The site on this target, a C2 domain-containing protein from Xenocypridinae, posed a problem of mixed chemistry. Its strands and loops set aromatic and aliphatic side chains among charges of both signs, so a binder had to cover greasy surface without stranding polar groups.

Target sequence: MAVFYDLRLMTLAVLMLVSQLDSASATVELRNLRGSKLSGDFGNKPDPYVLMYCNGQEKIARKKEATSNPDWTGQVFTFSSCKSGHKLRVEVWDEDPGKDDHMGTYQGNVGKGSSNPVKFSVGKGTVQFTYNVK

Starting antibody Fv: VH: QVQLQQSGPGLVKPSQTLSLTCAISGDSIKSRFLSWNWIRQSPSRGLEWLGRILYRGEWLNDYALSVKSRITINPDTSKNQFSLQLNSVTPEDTAVYYCARSDVLKLGAFDIWGQGTLVTVSS VL: DIQMTQSPSSLSASVGDRVTITCRASQTIYDELAWYQQKPGKAPKLLIYAASTLQSGVPSRFSGSGSGTDFTLTISSLQPEDFATYYCQQSDDYPTFGQGTKVEIK

Structure prediction before any mutation:
């Protein structure tokens, strides 16, 4: 009886510690980032870059010069301590001499699981990516 | 010219809170591509990033996992300053503390540093 | 955390020598690598960011190369003022620094 209760209490304490460690070690990986049919101020090809935020962590997908179809699919953007319930914010910008122009923004709550596709409008074009929550 | 000026006590007793302030001149603490960091340096740990604060329409924080349970970084927009509070210090927290500006367009490199403050944690 | 390992830990060289310092990341950091110079009693000074981009005001004898996990800082012709400790730093995740390389003149 006493040994059984002691093992149950130890198991509960370990589960509580593991739960806290899981929360502290959660990670979002953002992949397959790309844009389609993006346009600059005067219908020209932009120099797009992307700023990404989750839980105080910030990443940049560096500009692609003069393209309506920027491709960052070879890069993974990792947000340590970003987990389900946090907000993921993704901003698309056009780099211009003097002053950069904001093109569009996605903001959503971080989902769960191994595949979370996102596609959002940026002017008449789109930006899309997929993220997983480890 | 952008400059970071640090202030705060250089001696802290064990179990107390380490508190430092970094004053920003030549930039706004709300600058859209910039972040405001605390980094420390000791013989045993080398250079160690502790955390940052940044403004992106709202205030955002990011803290090193090793200190996340003890650290707080706050802005003071009226004074264009940001602070470090590190709770429950031990002698292992003895280090030179730096504030530093980082720039997301430079991939988060630290391009402006404060002068450094030696903080000794001594019983 | 991403571990950054520098090599060598220290070196001695003569004025005019070509000096090479390497930095290895425990996983790919793409080009999110910066190099710093630190002299005794001073804050680190940014030399290179994005693996190979020279910071404004830094002499052109400093250069950086590499991508992925292996990176190199080169001083093409060592000058007396280059006595210092050099650090690499990654920013692909929470920033971490190499342990430093001390450069001494013979």
């Amino acid at each position: 009886m006493a040994v059984f209760y002691d093992l149950r209490l130890m198991t509960l304490a370990v589960l509580m510690l593991v739960s806290q460690l899981d929360s502290a070690s959660a990670t979002v990986e953002l992949r397959n980032l790309r844009g389609s049919k993006l346009s600059g101020d005067f219908g020209n090809k932009p120099d797009p870059y992307v700023l990404m935020y989750c839980n105080g962590q910030e990443k940049i997908a560096r500009k692609k010069e003069a393209t309506s179809n920027p491709d960052w699919t070879g890069q993974v953007f990792t947000f340590s301590s970003c987990k389900s319930g946090h907000k993921l914010r993704v901003e698309v910008w056009d780099e211009d001499p003097g002053k950069d122009d904001h093109m569009g923004t996605y903001q959503g709550n971080v989902g769960k699981g191994s595949s979370n596709p996102v596609k959002f409008s940026v002017g008449k074009g789109t930006v899309q990516f997929t993220y997983n929550v480890k | 010219q952008v400059q970071l000026q640090q202030s705060g006590p250089g001696l802290v007793k064990p179990s107390q809170t380490l508190s430092l302030t970094c004053a920003i001149s030549g930039d706004s603490i709300k600058s859209r591509f910039l972040s405001w960091n605390w980094i420390r340096q000791s013989p045993s740990r080398g250079l160690e990033w502790l955390g940052r604060i940044l403004y992106r329409g709202e205030w955002l924080n990011d803290y090193a996992l090793s200190v996340k349970s003890r650290i707080t970084i706050n802005p003071d927009t009226s004074k264009n300053q940001f602070s470090l509070q590190l709770n429950s210090v031990t002698p292992e927290d003895t280090a030179v503390y730096y504030c530093a500006r980082s720039d997301v367009l430079k991939l988060g490199a630290f391009d402006i540093w404060g002068q450094g403050t030696l903080v000794t944690v001594s019983s | 955390d991403i571990q950054m390992t520098q090599s060598p830990s220290s070196l001695s060289a003569s004025v005019g020598d070509r000096v090479t310092i390497t930095c290895r990341a425990s996983q790919t950091i793409y080009d999110e690598l910066a190099w710093y110079q630190q002299k005794p009693g001073k804050a680190p000074k940014l030399l290179i960011y994005a693996a190979s981009t020279l910071q404004s005001g830094v002499p052109s004898r400093f250069s950086g190369s590499g991508s992925g996990t292996d990176f190199t800082l080169t001083i093409s012709s060592l000058q007396p003022e280059d006595f210092a400790t050099y650090y690499c730093q990654q920013s692909d995740d929470y920033p971490t620094f190499g342990q430093g390389t001390k450069v001494e003149i013979k």

Every structure and every effect on binding described here was computed, not measured. Numbering runs sequentially along each chain, and antibody residues are marked VH or VL. Each round altered the incumbent, the best design up to that point.

## Round 1: VH 54 and VL 93

Proline went in place of VH Leu54 in CDR-H2, and tryptophan in place of VL Asp93 in CDR-L3. Neither old residue had known contacts, because the starting Fv could not be placed reliably on the target. Per the model, the pair probably impaired recognition, and both changes were dropped. The placement stayed uncertain, so neither could be singled out.

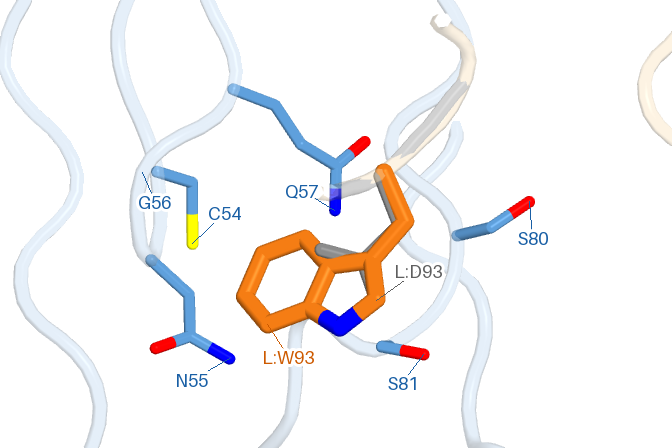
Tryptophan (orange) in place of VL Asp93 (gray, old binder overlaid on the new pose), with target residues including Gln57, Ser80 and Ser81 in blue. Only one of the repeated predictions is pictured each time, with dashes for its possible hydrogen bonds; a bond that most other predictions lack is treated as absent in the text.

## Round 2: VL 30

Threonine went in place of VL Tyr30, a CDR-L1 residue with no established partner. If tested, this variant was expected to come out behind the incumbent. It too lacked a dependable pose, leaving no structural explanation, and tyrosine stayed.

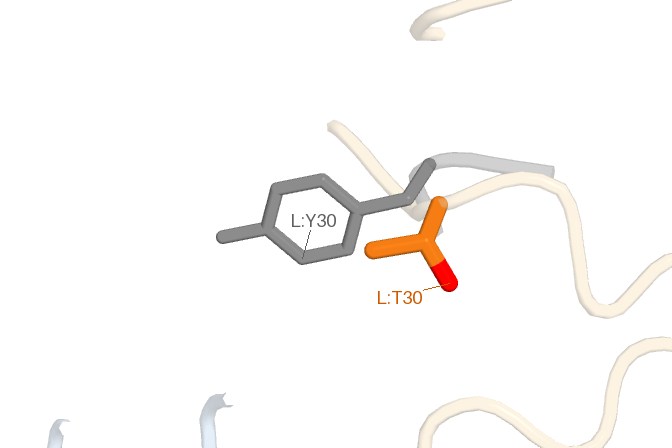
Threonine in place of VL Tyr30, old binder overlaid on the new pose, with no target residue near enough to draw.

## Round 3: VH 105 and VL 93

Lysine went in place of VH Leu105 in CDR-H3, and glutamate in place of VL Asp93, both still without defined contacts. Together they appeared to boost predicted binding greatly, and both were kept. A credible pose emerged, with VH Lys105 forming a salt bridge to target Asp100 and VL Glu93 resting against target Ser80. The charge pair may have fixed the orientation, but this round could not divide the credit.

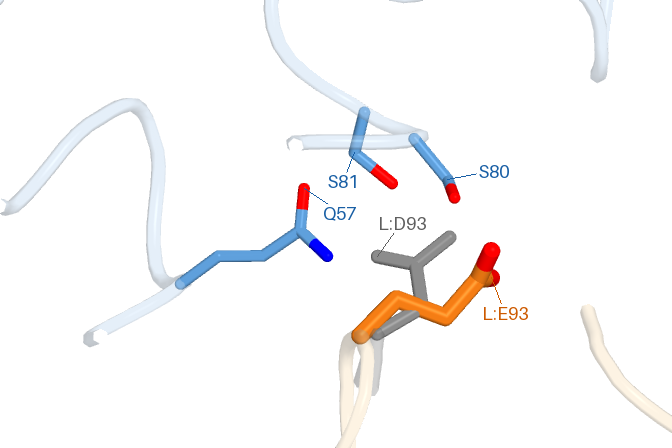
Glutamate in place of VL Asp93, old binder overlaid on the new pose, beside target Gln57, Ser80 and Ser81.

## Round 4: VH 105

Tyrosine went in place of VH Lys105, the partner of target Asp100. Per the model, this probably impaired recognition severely, and lysine was retained. The pose became uncertain again, suggesting that a neutral aromatic ring could not replace the positive charge as an anchor.

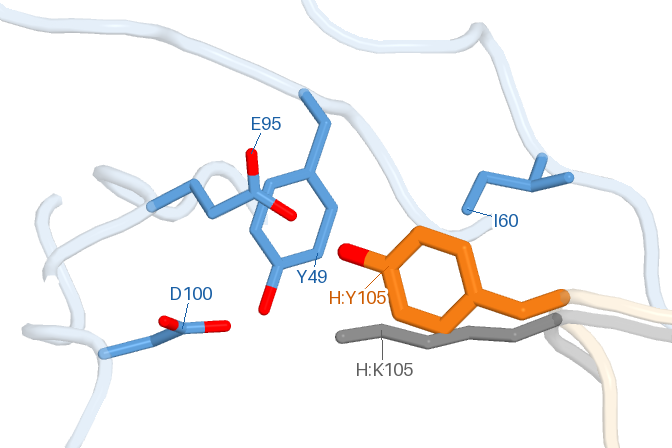
Tyrosine in place of VH Lys105, with target Tyr49, Ile60, Glu95 and Asp100.

## Round 5: VH 35

Threonine went in place of VH Ser35 in CDR-H1, which hydrogen-bonded to target Glu58. The variant was predicted to fall far behind the incumbent and was discarded. No reliable pose survived. Threonine keeps the hydroxyl but adds a methyl branch, so the position may have had little room to spare.

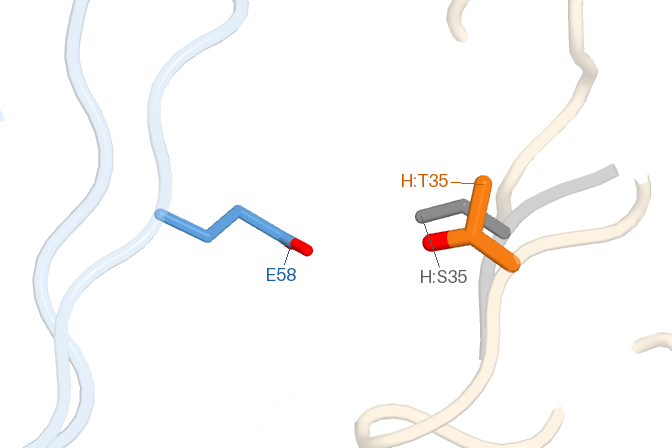
Threonine in place of VH Ser35, with target Glu58.

## Round 6: VL 94

Arginine went in place of VL Tyr94, which lay against target Gly56 from CDR-L3. The change appeared to boost computed binding and was carried forward. Arginine hydrogen-bonded to target Ser81, and the pose shifted. VH Val104 gained contact with target Ile60, and VH Leu107 with target Arg62, while VH Asp62 lost its hydrogen bond to target Tyr53 and VL Tyr30 left target Thr78. The benefit may have come from this reseating as much as from the new bond.

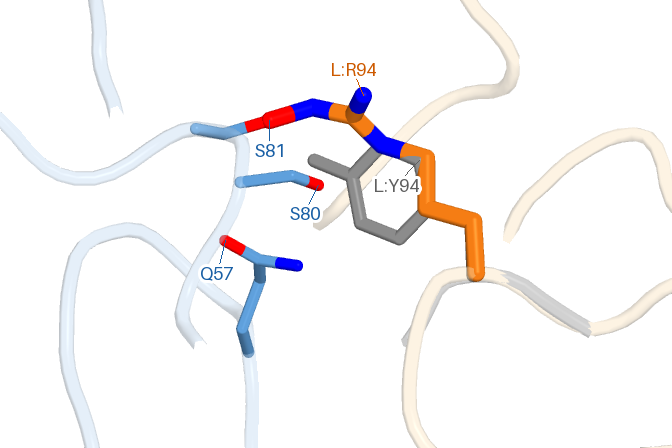
Arginine in place of VL Tyr94, old binder overlaid on the new pose, beside target Gln57, Ser80 and Ser81.

## Round 7: VH 104

Isoleucine went in place of VH Val104, which sat in CDR-H3 against target Leu51, Glu58 and Ile60. Per the model, this probably enhanced recognition, and the variant became the incumbent. Isoleucine kept those neighbors and also reached target Lys59. Its extra carbon likely filled the space over the strands more completely while preserving valine's branched shape.

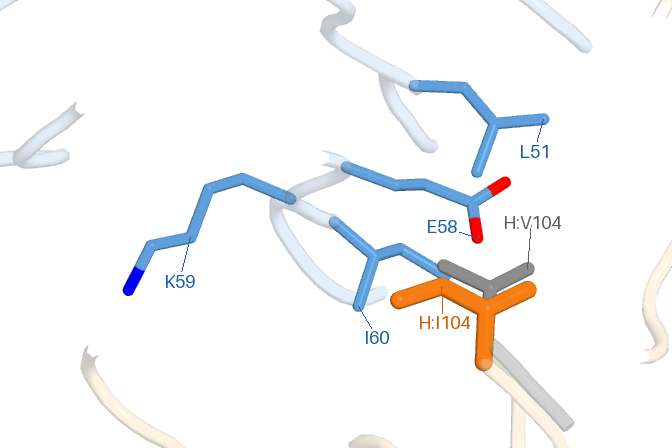
Isoleucine in place of VH Val104, with target Leu51, Glu58, Lys59 and Ile60.

## Round 8: VH 105

Leucine, the starting residue, went in place of VH Lys105, which now lay along target Tyr49 as well as pairing with target Asp100. If tested, this reversion was expected to trail the incumbent by a wide margin, so lysine stayed. Leucine only grazed target Tyr49 and Ile60. Made alone, the change showed how much lysine contributed, probably by offering both a hydrocarbon stem for the ring and a charged tip for the acid.

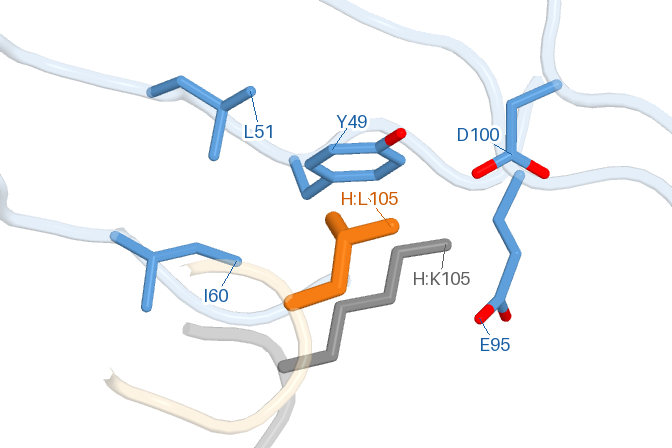
Leucine in place of VH Lys105, with target Tyr49, Leu51, Ile60, Glu95 and Asp100.

## Round 9: VL 94

Histidine went in place of VL Arg94, which hydrogen-bonded to target Ser81. The change appeared neutral for predicted binding, and arginine remained. Histidine made only glancing contact with target Gln57 and Ser81. The hydrogen bond therefore seemed dispensable, and the gain in round 6 may have owed more to removing tyrosine.

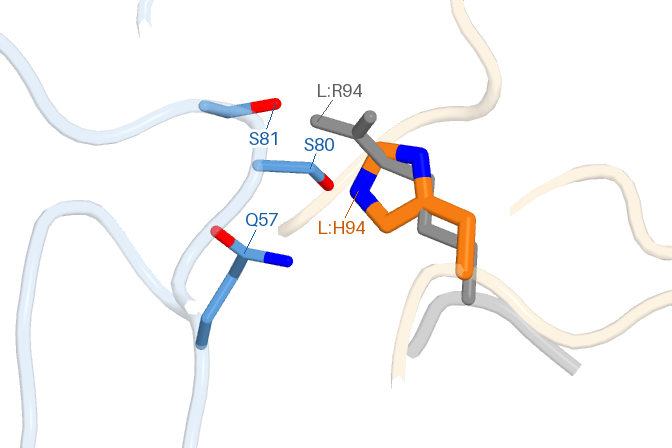
Histidine in place of VL Arg94, with target Gln57, Ser80 and Ser81.

## Round 10: VH 108

Alanine went in place of VH Gly108, a CDR-H3 residue with no persistent target contact. Per the model, this probably enhanced recognition, and it was adopted. Alanine made no lasting contact either, although VH Leu60 now met target Tyr53. The contacts did not readily explain the gain. Alanine restricts the backbone more than glycine does and may have steadied the loop.

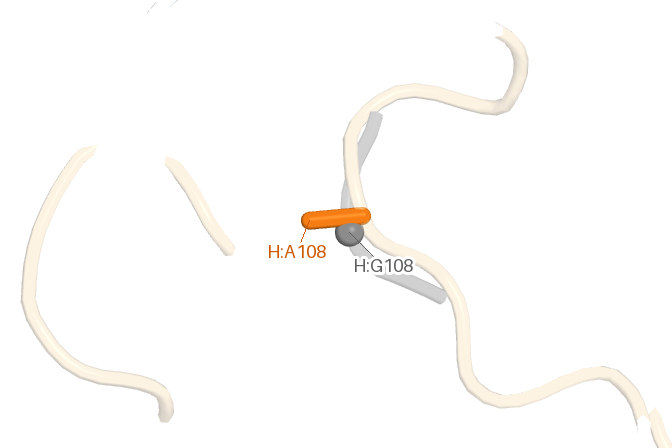
Alanine in place of VH Gly108, with no target residue near enough to draw.

## Round 11: VH 105

Asparagine went in place of VH Lys105, which by then bridged both Glu95 and Asp100 of the target while leaning on target Tyr49. The variant was predicted to finish far behind the incumbent and was set aside. Asparagine merely brushed target Ile60, and a new salt bridge from VL Glu32 to target Lys59 did not compensate. Polarity without reach or charge seemed insufficient.

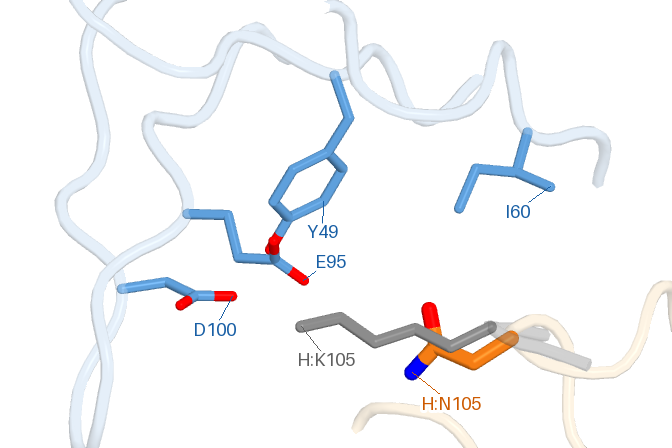
Asparagine in place of VH Lys105, with target Tyr49, Ile60, Glu95 and Asp100.

## Round 12: VH 33

Tyrosine went in place of VH Phe33, whose ring in CDR-H1 met target Tyr49. This appeared to compromise modelled binding, and phenylalanine stayed. Tyrosine kept the ring contact and added hydrogen bonds to target Tyr49 and Asp100, while VL Glu32 paired with target Lys59. However, VL Tyr30 lost its hold on target Gln75 and Val76, and VL Glu32 its bond to that glutamine. Accommodating the hydroxyl may have cost more across the interface than it earned locally.

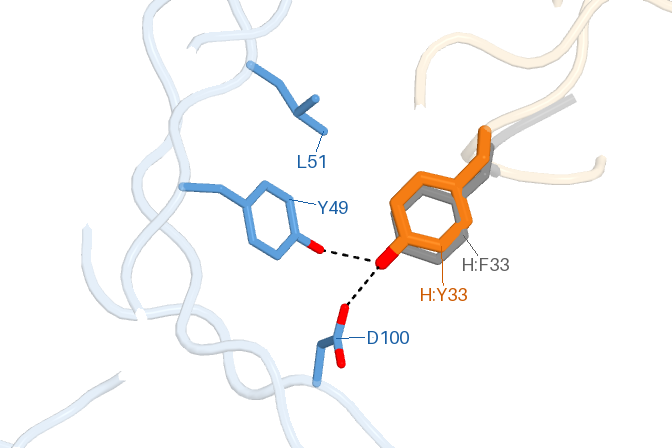
Tyrosine in place of VH Phe33, with target Tyr49, Leu51 and Asp100.

## Round 13: VL 92

Phenylalanine went in place of VL Asp92 in CDR-L3, which held target Lys59 through a salt bridge and a backbone hydrogen bond. Per the model, this probably impaired recognition, and it was not kept. The backbone bond survived and the ring met target Thr78, but the aspartate's charge pair was gone. VL Glu32 took up the lysine, and among other shifts, VH Leu54 and Leu60 lost their target contacts. An acid at VL 92 seemed the better match for this basic neighbor.

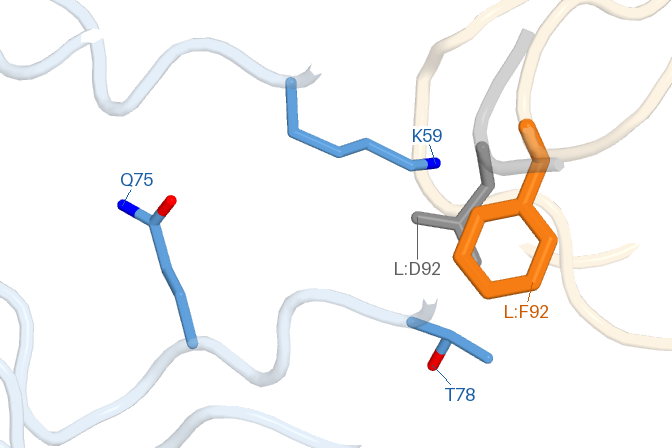
Phenylalanine in place of VL Asp92, with target Lys59, Gln75 and Thr78.

## Round 14: VH 107 and VL 30

Serine went in place of VH Leu107, which lay in CDR-H3 against target Arg62. Arginine went in place of VL Tyr30, which covered target Gln75 and hydrogen-bonded to the backbone of target Val76. If tested, the pair was expected to come out level with the incumbent, and neither was adopted. Serine hydrogen-bonded to target Arg62, while arginine bonded to target Gln75 and lay along it and target Phe77. Elsewhere, VL Glu32 gained a salt bridge and VL Asp92 lost one. Gains and losses may have cancelled, with each change's share unknown.

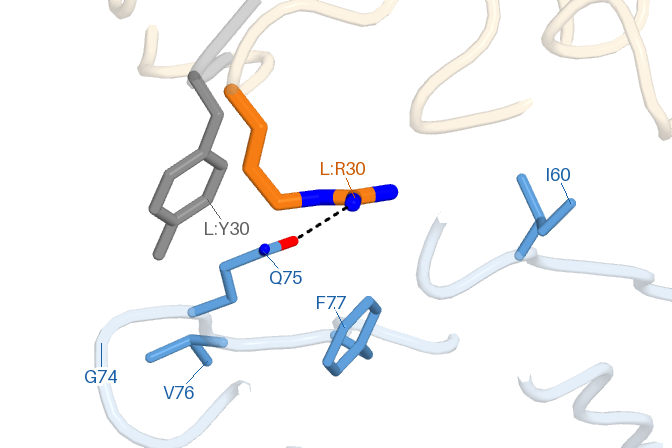
Arginine in place of VL Tyr30, with target Ile60, Gly74, Gln75, Val76 and Phe77.

## Round 15: VL 30

Asparagine went in place of VL Tyr30, the partner of target Gln75 and Val76. The change appeared to compromise predicted binding and was dropped. Asparagine hardly reached target Val76, and VL Glu32 lost its bond to target Gln75. The side chain was probably too short to span the gap to this loop.

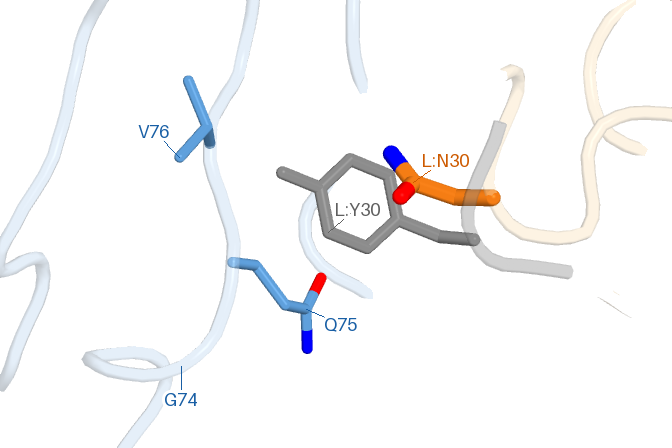
Asparagine in place of VL Tyr30, with target Gly74, Gln75 and Val76.

## Round 16: VH 107 and VL 30

Phenylalanine went in place of VH Leu107, next to target Arg62, and isoleucine in place of VL Tyr30, next to target Gln75 and Val76. Per the model, the pair probably impaired recognition, so the incumbent stood. Phenylalanine touched target Ile60 as well as Arg62, but isoleucine only skimmed target Val76, and VH Lys105 slipped off target Tyr49. Poor reach at VL 30 would fit round 15, though the phenylalanine could also have been responsible.

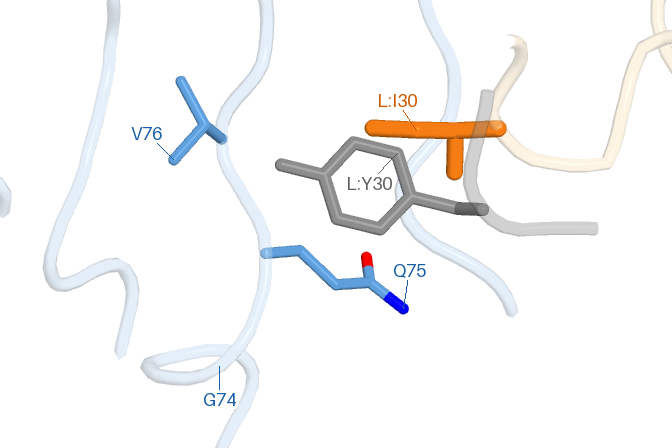
Isoleucine in place of VL Tyr30, with target Gly74, Gln75 and Val76.

## Round 17: VH 107

Glycine went in place of VH Leu107, removing the side chain that met target Arg62. The variant was predicted to come out level with the incumbent, and leucine remained. Glycine kept only faint contact, while VL Glu32 formed a salt bridge to that arginine amid other rearrangements. The leucine contact thus seemed minor or replaceable.

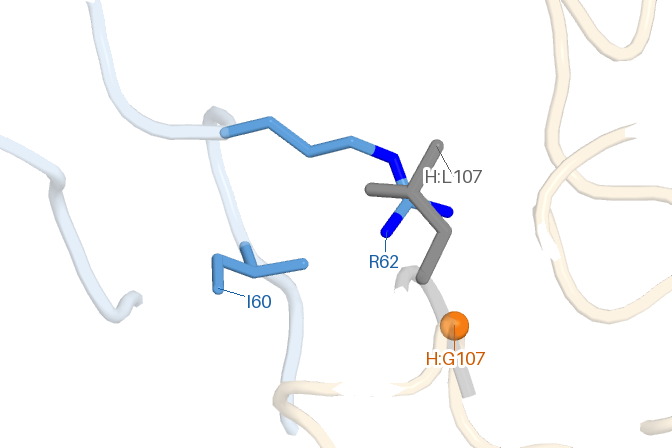
Glycine in place of VH Leu107, with target Ile60 and Arg62.

## The resulting design

The best design overall came from round 10 and carried VH Ile104, Lys105 and Ala108 with VL Glu93 and Arg94. It was predicted to bind far better than the start, through a confidently modelled interface.

Final sequence: VH: QVQLQQSGPGLVKPSQTLSLTCAISGDSIKSRFLSWNWIRQSPSRGLEWLGRILYRGEWLNDYALSVKSRITINPDTSKNQFSLQLNSVTPEDTAVYYCARSDIKKLAAFDIWGQGTLVTVSS VL: DIQMTQSPSSLSASVGDRVTITCRASQTIYDELAWYQQKPGKAPKLLIYAASTLQSGVPSRFSGSGSGTDFTLTISSLQPEDFATYYCQQSDERPTFGQGTKVEIK

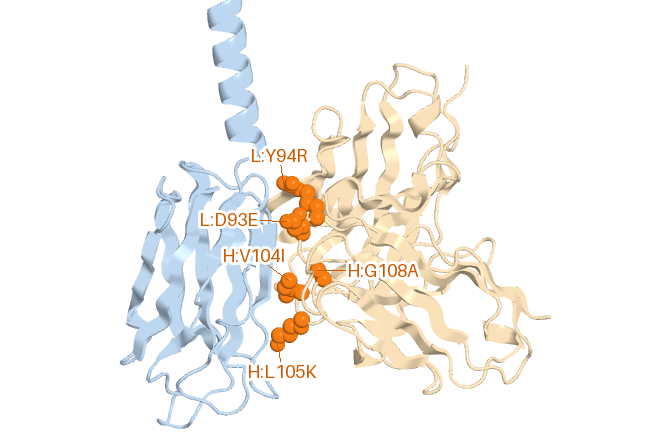
The final complex, with the target pale blue, the binder pale orange and side chains that differ from the start as orange spheres.

Above all, the predictions favored a long, positive side chain at VH 105, lying along target Tyr49 and reaching target Glu95 and Asp100. Tyrosine, leucine and asparagine all fared far worse than lysine. Beside it, they favored isoleucine at VH 104 over target Leu51 and Ile60, phenylalanine at VH 33, serine at VH 35 and alanine at VH 108. VH Arg56 also engaged target Tyr53, Glu58 and Arg89, but was never varied.

On VL, the predictions favored an acid at position 92 for target Lys59 and a long side chain such as tyrosine at position 30 for the target loop around Gln75. VL Glu93 ended up against target Thr78, though its contribution was never isolated. VL 94 accepted arginine or histidine, and VH 107 tolerated even glycine. The changes to avoid were those that removed the charge at VH 105 or VL 92, shortened VL 30, or enlarged VH 33 or VH 35, even when they offered new hydrogen bonds.